Interviewer: The target is 2-amino-4-hydroxy-6-hydroxymethyldihydropteridine pyrophosphokinase from Bacteroidales: MHTQDISVVLSLGSNCGDRERSVGEAMTWLSGILGDYMESEIYETLPVGHSGANYMNAVVSGSYPGSLSDLEMACKEYERSCGRDEESRREKRVPVDVDIVMADGEILRSRDYACSFFQQGYRQLTDNEKAGR

The starting design is a 90-residue minibinder: VPPKKPDFPKNAKFDPKEKKKARKVLDEAIKFIEKGPSKEELQQLFDKAAFDNEGSNLMAMVIVALQPATEGEKPDSELARKWVEELIDQ

This is the structural model for those sequences.
């Protein structure tokens, strides 16, 4: 019984390996666990400060039938399965990040929310909702 | 194409101290926008401001409210002020 679904908006990013494939596979995974799933295109961004490798990013939204804590754990497990570990973090390599930026209309990650790498994809989602598609 | 007003979380409430700080930041941002910086300079400034103000939802929303007003060929400081003030006063 799903008595309290939460509305979520997630940010996806990858700066190493096959970045577009990594982001796309994460989107496919999320499409299987989120209801009312919506996604942006996958797009390339410069890292903040123009230091390091460029990212491929996307933003997705949907409803999740579990707790926010459960979804956070699932996202962390997914990141680890894709190669995130202490060494990749030290080297600033991001095989794929899956971050919950908003839940139930509230901003959880204010820095990410404000950055262009998130807003570019988020605007695609909000524009689509207004167009009814 | 005119810039689109951002969708913000509804019913956000901010205390008067936060609102006062946001208005000061708005005034300074408007002065910078009116100097005609490049889109890249604006984007770098806004992203850096997001990092420098991590943890402040009001500042995050202010930064977002400023960005669409600068997407045309000329910065539109009047629109940027309007949107930030509507956000603060909602």
């Amino acid at each position: 019984m799903h008595t309290q679904d939460i509305s979520v908006v997630l940010s996806l990013g990858s700066n190493c390996g096959d970045r577009e494939r990594s982001v796309g596979e994460a989107m496919t995974w999320l499409s299987g666990i989120l209801g009312d799933y919506m996604e942006s295109e996958i797009y390339e961004t410069l890292p903040v400060g123009h230091s390091g490798a460029n990212y491929m990013n996307a933003v997705v939204s949907g409803s999740y039938p579990g707790s926010l804590s459960d979804l956070e754990m699932a996202c962390k497990e997914y990141e680890r399965s894709c190669g995130r570990d202490e060494e990749s973090r030290r080297e600033k390599r991001v095989p794929v990040d899956v971050d919950i930026v908003m839940a139930d209309g509230e901003i959880l990650r204010s820095r990410d929310y404000a950055c262009s790498f998130f807003q570019q994809g988020y605007r695609q989602l909000t524009d689509n909702e207004k167009a009814g598609r | 194409v005119p810039p689109k007003k951002p969708d913000f979380p509804k019913n956000a409430k901010f205390d008067p101290k936060e609102k006062k700080k946001a208005r000061k930041v708005l005034d300074e941002a408007i002065k910078f926008i009116e100097k005609g910086p490049s889109k890249e300079e604006l984007q770098q400034l806004f992203d850096k401001a997001a990092f420098d103000n991590e943890g402040s939802n009001l500042m995050a929303m202010v930064i977002v409210a400023l960005q669409p007003a600068t997407e045309g060929e000329k910065p539109d400081s009047e629109l940027a002020r309007k949107w930030v003030e509507e956000l603060i006063d909602q």

Where do they meet?

Designer: Mainly where binder helices 2 and 3 lie against the target's Val48 and its stretch from Ile107 to Arg123. The structures, and the effect of every substitution, are computed rather than measured.

Interviewer: What happens with V25L+F51V+G55I?

Designer: Predicted affinity increases, making this candidate the baseline. In helix 2, Phe51 touches the target's Val48, Arg111 and Cys115, whereas Val51 keeps only Val48. In the following loop, Ile55 trades glycine's backbone hydrogen bond to target Ser110 for packing against Ser110 and Arg111. Binder Asn57 gains hydrogen bonds, Glu54 loses its salt bridge, and Leu25 makes no lasting contact. Added packing may help, but no substitution is isolated.

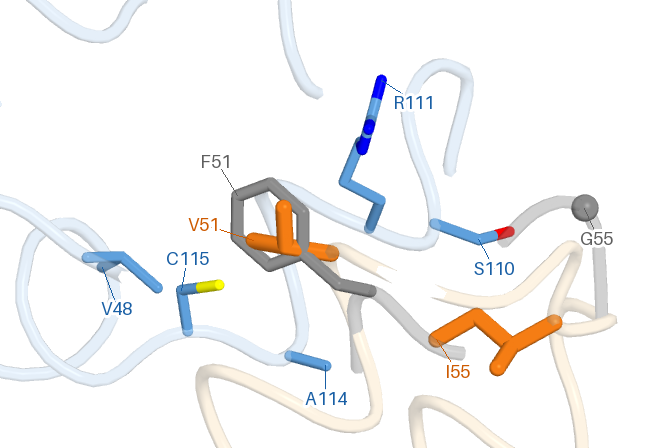
F51V and G55I, with old side chains gray, new ones orange, and target residues, including Val48, Ser110 and Arg111, blue. Dashes in these pictures mark polar contacts in a single prediction; the text counts only contacts that most of the models share.

Interviewer: And Q67R+G72P?

Designer: Predicted affinity decreases, so the baseline stands. In helix 3, Gln67 only grazes the target, while Arg67 hydrogen-bonds to the target's Ala114 backbone and rests on Ser116. Those contacts don't explain the drop. Pro72 makes none, though it could restrict its loop.

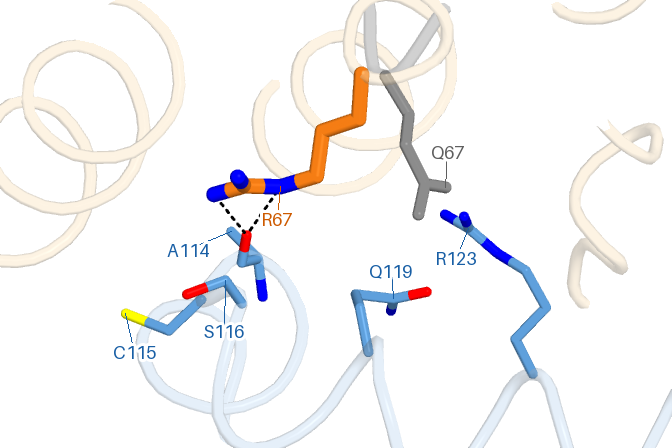
Q67R beside target Ala114, Ser116 and Gln119.

Interviewer: What about D7N+D47V+S56T?

Designer: It lowers predicted affinity and is dropped. Asp47 in helix 2 hydrogen-bonds to the side chain and backbone of target Ser116. Valine cannot, which plausibly accounts for the loss. Binder residue 7 shifts from target Thr126 to Tyr122, and residue 56 still just brushes Ser110.

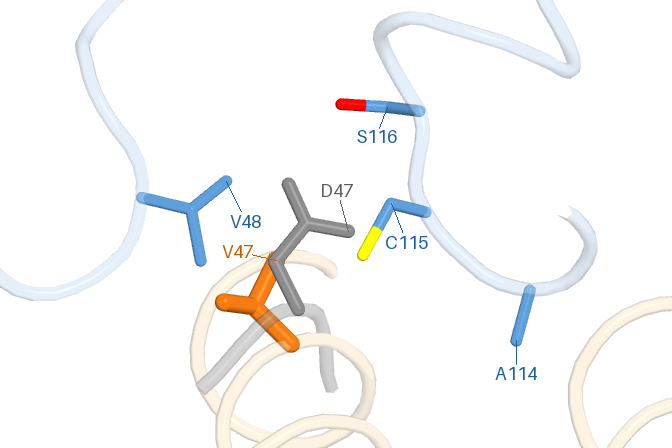
D47V near target Val48 and Ser116.

Interviewer: How does D52E+Q67R+P68V fare?

Designer: This becomes the baseline, with increased predicted affinity. Arg67 again reaches the target's Ala114 backbone and Ser116, Val68 grazes Arg123, and Glu52 has no steady partner. Removing proline may steady helix 3. Since Q67R appears in both a gain and a loss, its companions seem to matter.

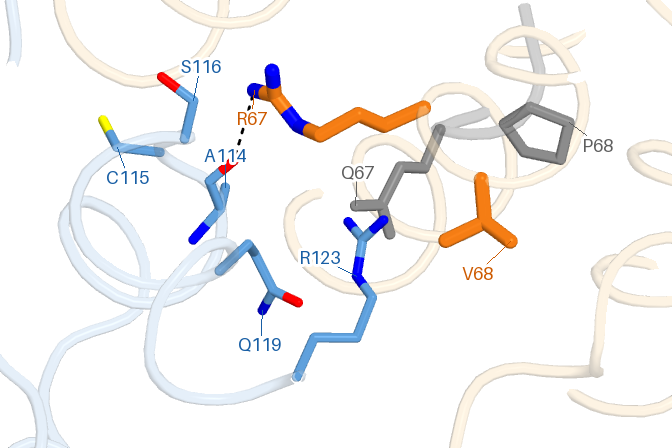
Q67R and P68V near target Ala114, Ser116 and Arg123.

Interviewer: What does V64Y+R67H+V68D do?

Designer: Predicted affinity falls, and the baseline stays. In helix 3, Tyr64 keeps valine's packing on target Tyr113 and Gln119 and adds Tyr122. His67 preserves the Ala114 hydrogen bond, and Asp68 forms a salt bridge with target Arg123. The richer contacts leave the decline unexplained.

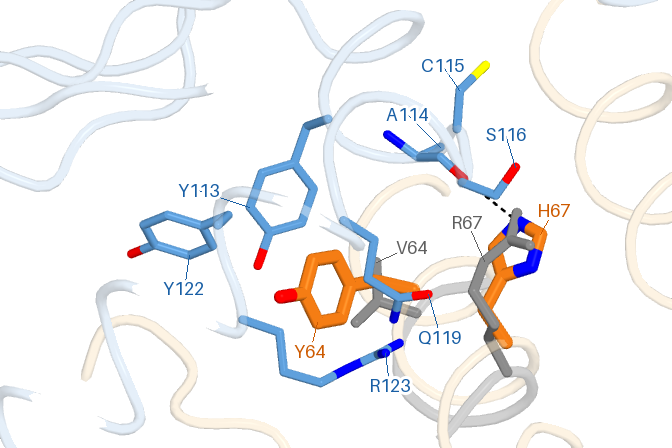
V64Y and R67H near target Tyr113, Ala114, Gln119 and Tyr122.

Interviewer: And A50V+M61P?

Designer: A large decrease in predicted affinity rules it out. Val50, like alanine in helix 2, sits on target Ala114, but binder Asp47 loses its Ser116 hydrogen bonds. Pro61 gives up most of methionine's packing on target Ile107 and may distort helix 3. Either could be responsible.

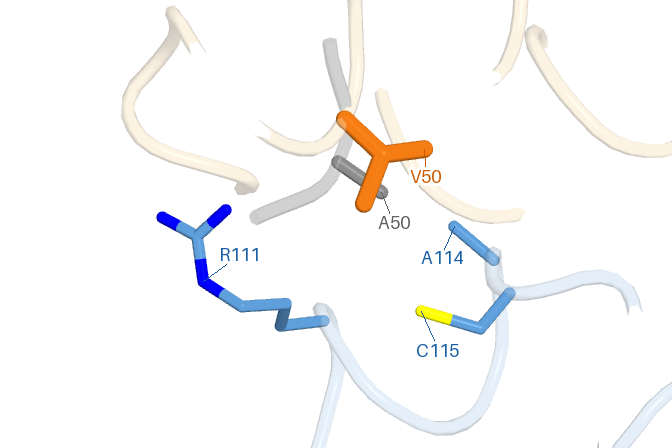
A50V beside target Arg111, Ala114 and Cys115.

Interviewer: What comes of Q43T+D89N?

Designer: Predicted affinity rises, and both are carried forward. In helix 2, Thr43 brushes target Ser116, where the baseline's glutamine has no steady contact, and binder Asp47 regains packing on that serine. Asn89 in helix 4 has no partner. A better fit around Ser116 is one possible reason.

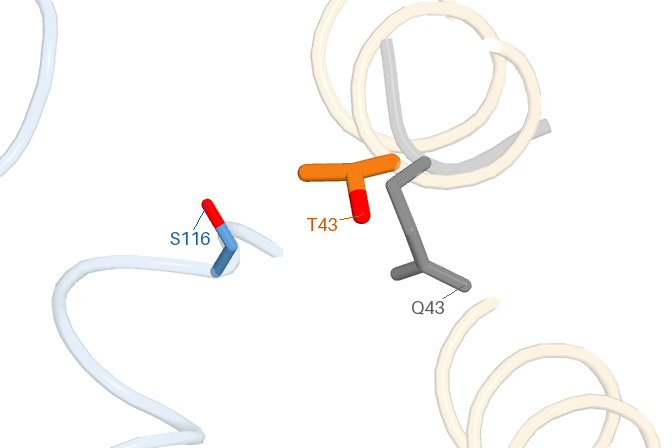
Q43T beside target Ser116.

Interviewer: How about I55G+N57K+R67W?

Designer: The baseline holds, because predicted affinity decreases. Gly55 exchanges isoleucine's packing for a backbone hydrogen bond to target Ser110. Lys57, early in helix 3, keeps asparagine's bond to the Ile107 backbone but loses those to Ser110. Trp67 lacks arginine's Ala114 bond. Any of these losses could contribute.

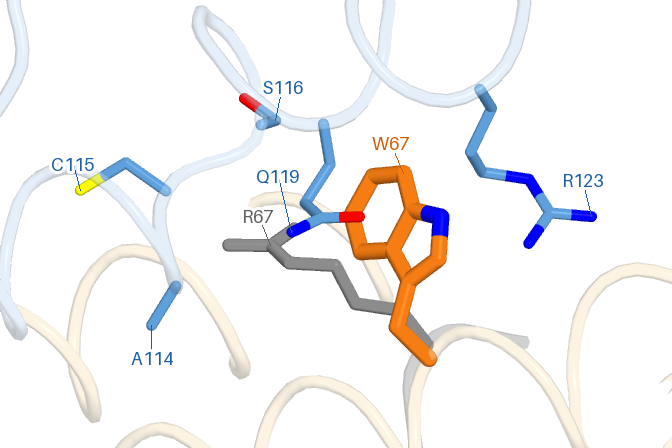
R67W near target Ala114, Cys115 and Ser116.

Interviewer: What about A50H alone?

Designer: Predicted affinity drops sharply, so alanine stays. His50 leaves target Ala114 for Arg111 and Cys115, while binder Asp47 and Val51 lose packing. The ring seems too large for this space.

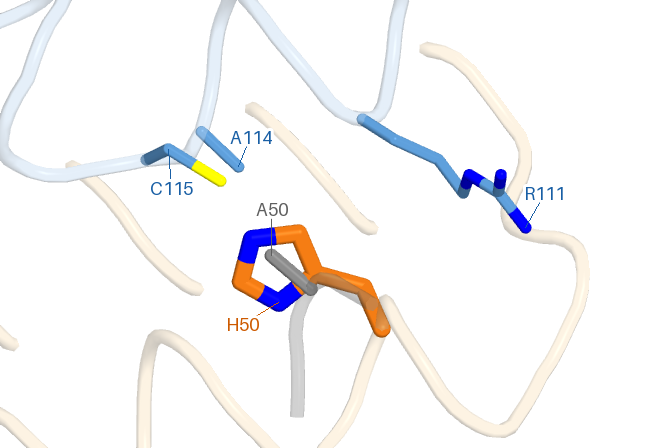
A50H among target Arg111, Ala114 and Cys115.

Interviewer: And D47E+N57D+V64M?

Designer: It is discarded after a steep decrease in predicted affinity. The binder has no reliable placement, so new contacts cannot be read. Lengthening Asp47 and removing Asn57's side-chain donor might disrupt bonds to target Ser116, Ile107 and Ser110, while Met64 alters the residue facing Tyr113.

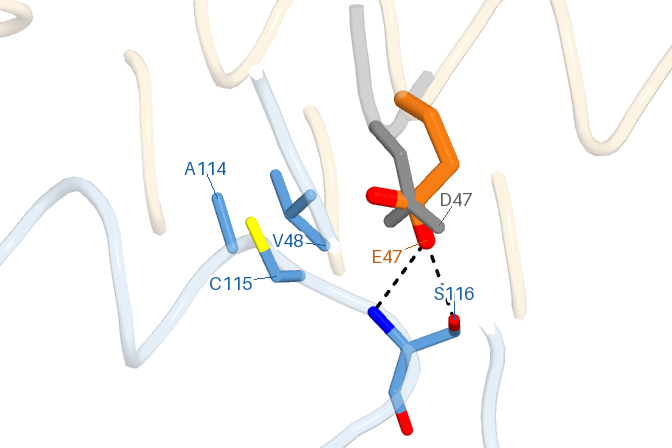
D47E near target Val48 and Ser116.

Interviewer: What happens with A60L+R67K+E71D?

Designer: Predicted affinity is much lower, and none is kept. Lys67 retains the bond to target Ala114, and Asp71 the salt bridge to Arg123. In helix 3, Leu60 spreads beyond alanine's Ser110 contact onto Arg111 and Ala114, while binder Ala50, Val51 and Ile55 lose packing. Crowding is a plausible cause.

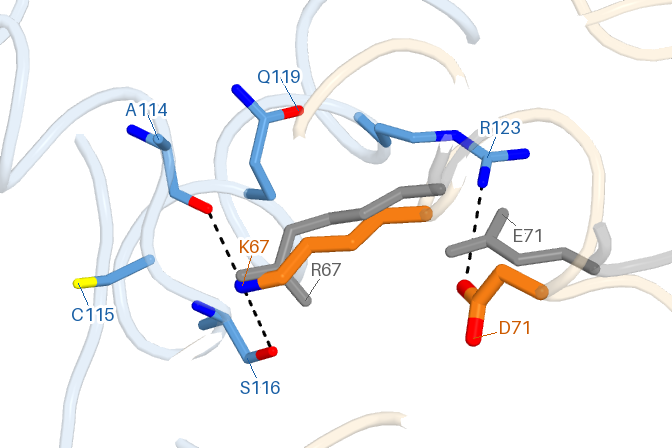
R67K and E71D near target Ala114, Ser116 and Arg123.

Interviewer: And F8N+N57S+A60M?

Designer: Predicted affinity decreases greatly, leaving the baseline unchanged. Ser57 loses all of asparagine's contacts, and Asn8 loses a glancing one with target Tyr113. Met60 extends to target Ile107 and Tyr113, while binder Met61 comes off Ile107. Lost hydrogen bonds and added bulk may both hurt.

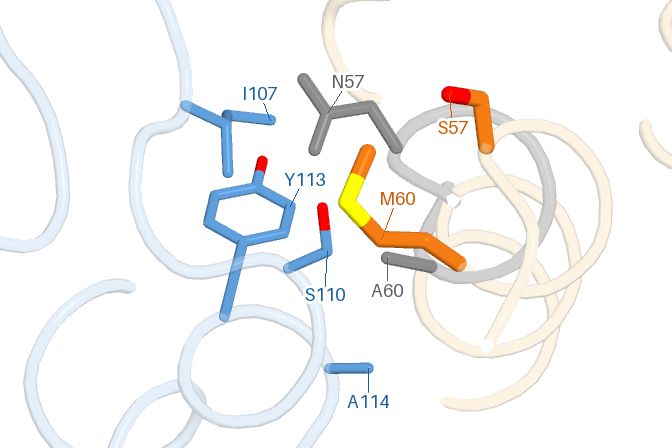
A60M and N57S near target Ile107, Ser110 and Tyr113.

Interviewer: How does D47N+A50R do?

Designer: With a large fall in predicted affinity, it is set aside. No dependable binding arrangement emerges. Asn47 removes the charge facing target Ser116, and Arg50 may be too bulky beside Ala114 and repelled by Arg111.

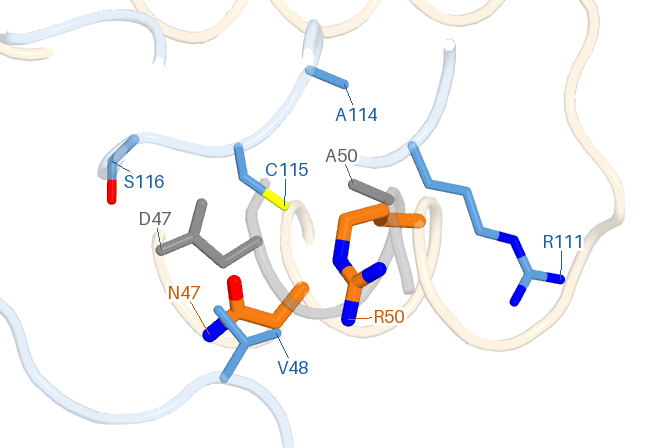
A50R and D47N near target Arg111, Ala114 and Ser116.

Interviewer: What about L45R?

Designer: Predicted affinity increases, and Arg45 joins the baseline. Neither leucine nor arginine at this helix 2 position steadily touches the target, so contacts offer no explanation. An indirect effect through charge or folding is possible.

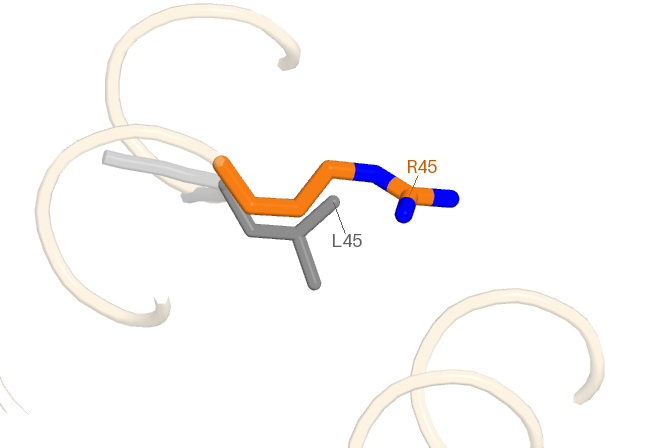
L45R, with no target residue close enough to draw.

Interviewer: And A50G?

Designer: Glycine sharply decreases predicted affinity and is not retained. Losing the methyl group removes packing on target Ala114, and binder Val51 slips off Arg111. Glycine may also loosen the helix. Together with the larger replacements, this suggests the space fits alanine closely.

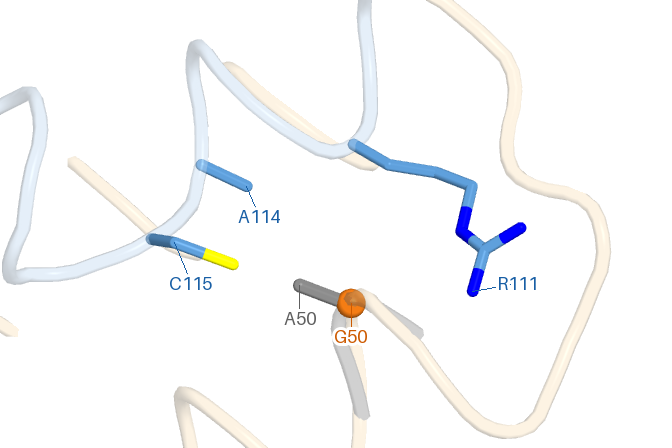
A50G near target Arg111 and Ala114.

Interviewer: What does A60S+V64I+E71L give?

Designer: A large decrease in predicted affinity, so the baseline remains. Ser60 still meets target Ser110, and Ile64 adds Ala114 to valine's contacts. Leu71 touches target Arg123 but cannot form glutamate's salt bridge. That loss may matter, as may the added polarity at 60 or bulk at 64.

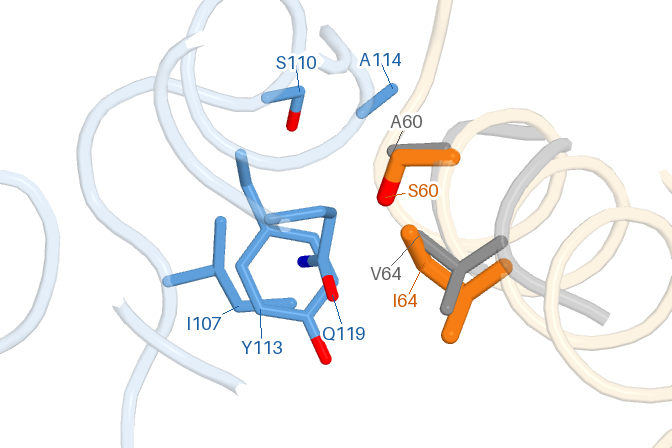
V64I and A60S near target Ser110, Tyr113, Ala114 and Gln119.

Interviewer: Which design comes out best?

Designer: The one carrying V25L+Q43T+L45R+F51V+D52E+G55I+Q67R+P68V+D89N. Its interface is confidently modelled, and its predicted affinity is far above the start's.

Its sequence is: VPPKKPDFPKNAKFDPKEKKKARKLLDEAIKFIEKGPSKEELTQRFDKAAVENEISNLMAMVIVALRVATEGEKPDSELARKWVEELINQ

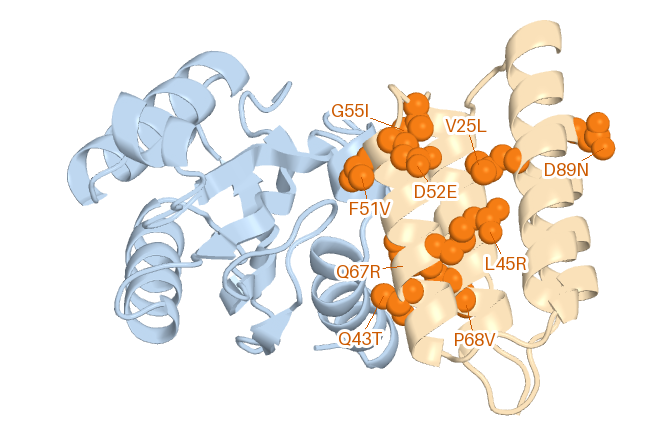
The final complex, with the target pale blue, the binder pale orange, and side chains that differ from the start as orange spheres.

Interviewer: What does this target want from a binder?

Designer: The predictions favor short polar side chains at two anchors: binder Asp47 bonding to target Ser116, and Asn57 to Ser110 and the Ile107 backbone. Arg67 reaches the Ala114 backbone, and Glu71 pairs with Arg123. Nonpolar residues supply the packing: Val51 on target Val48 and Arg111, Ile55 on Ser110 and Arg111, Met61 on Ile107, Ile63 on Ala114, and Val64 on Tyr113 and Gln119. Most of these preferences rest on combined substitutions.

The clearest is alanine at binder position 50, where both histidine and glycine alone sharply lower predicted affinity. Every candidate replacing Ala60 or Val64 also fares worse, though always alongside other changes. The predictions argue against bulk at those three positions, against disturbing the anchors, and probably against proline within helix 3, and they do not reliably reward extra contacts.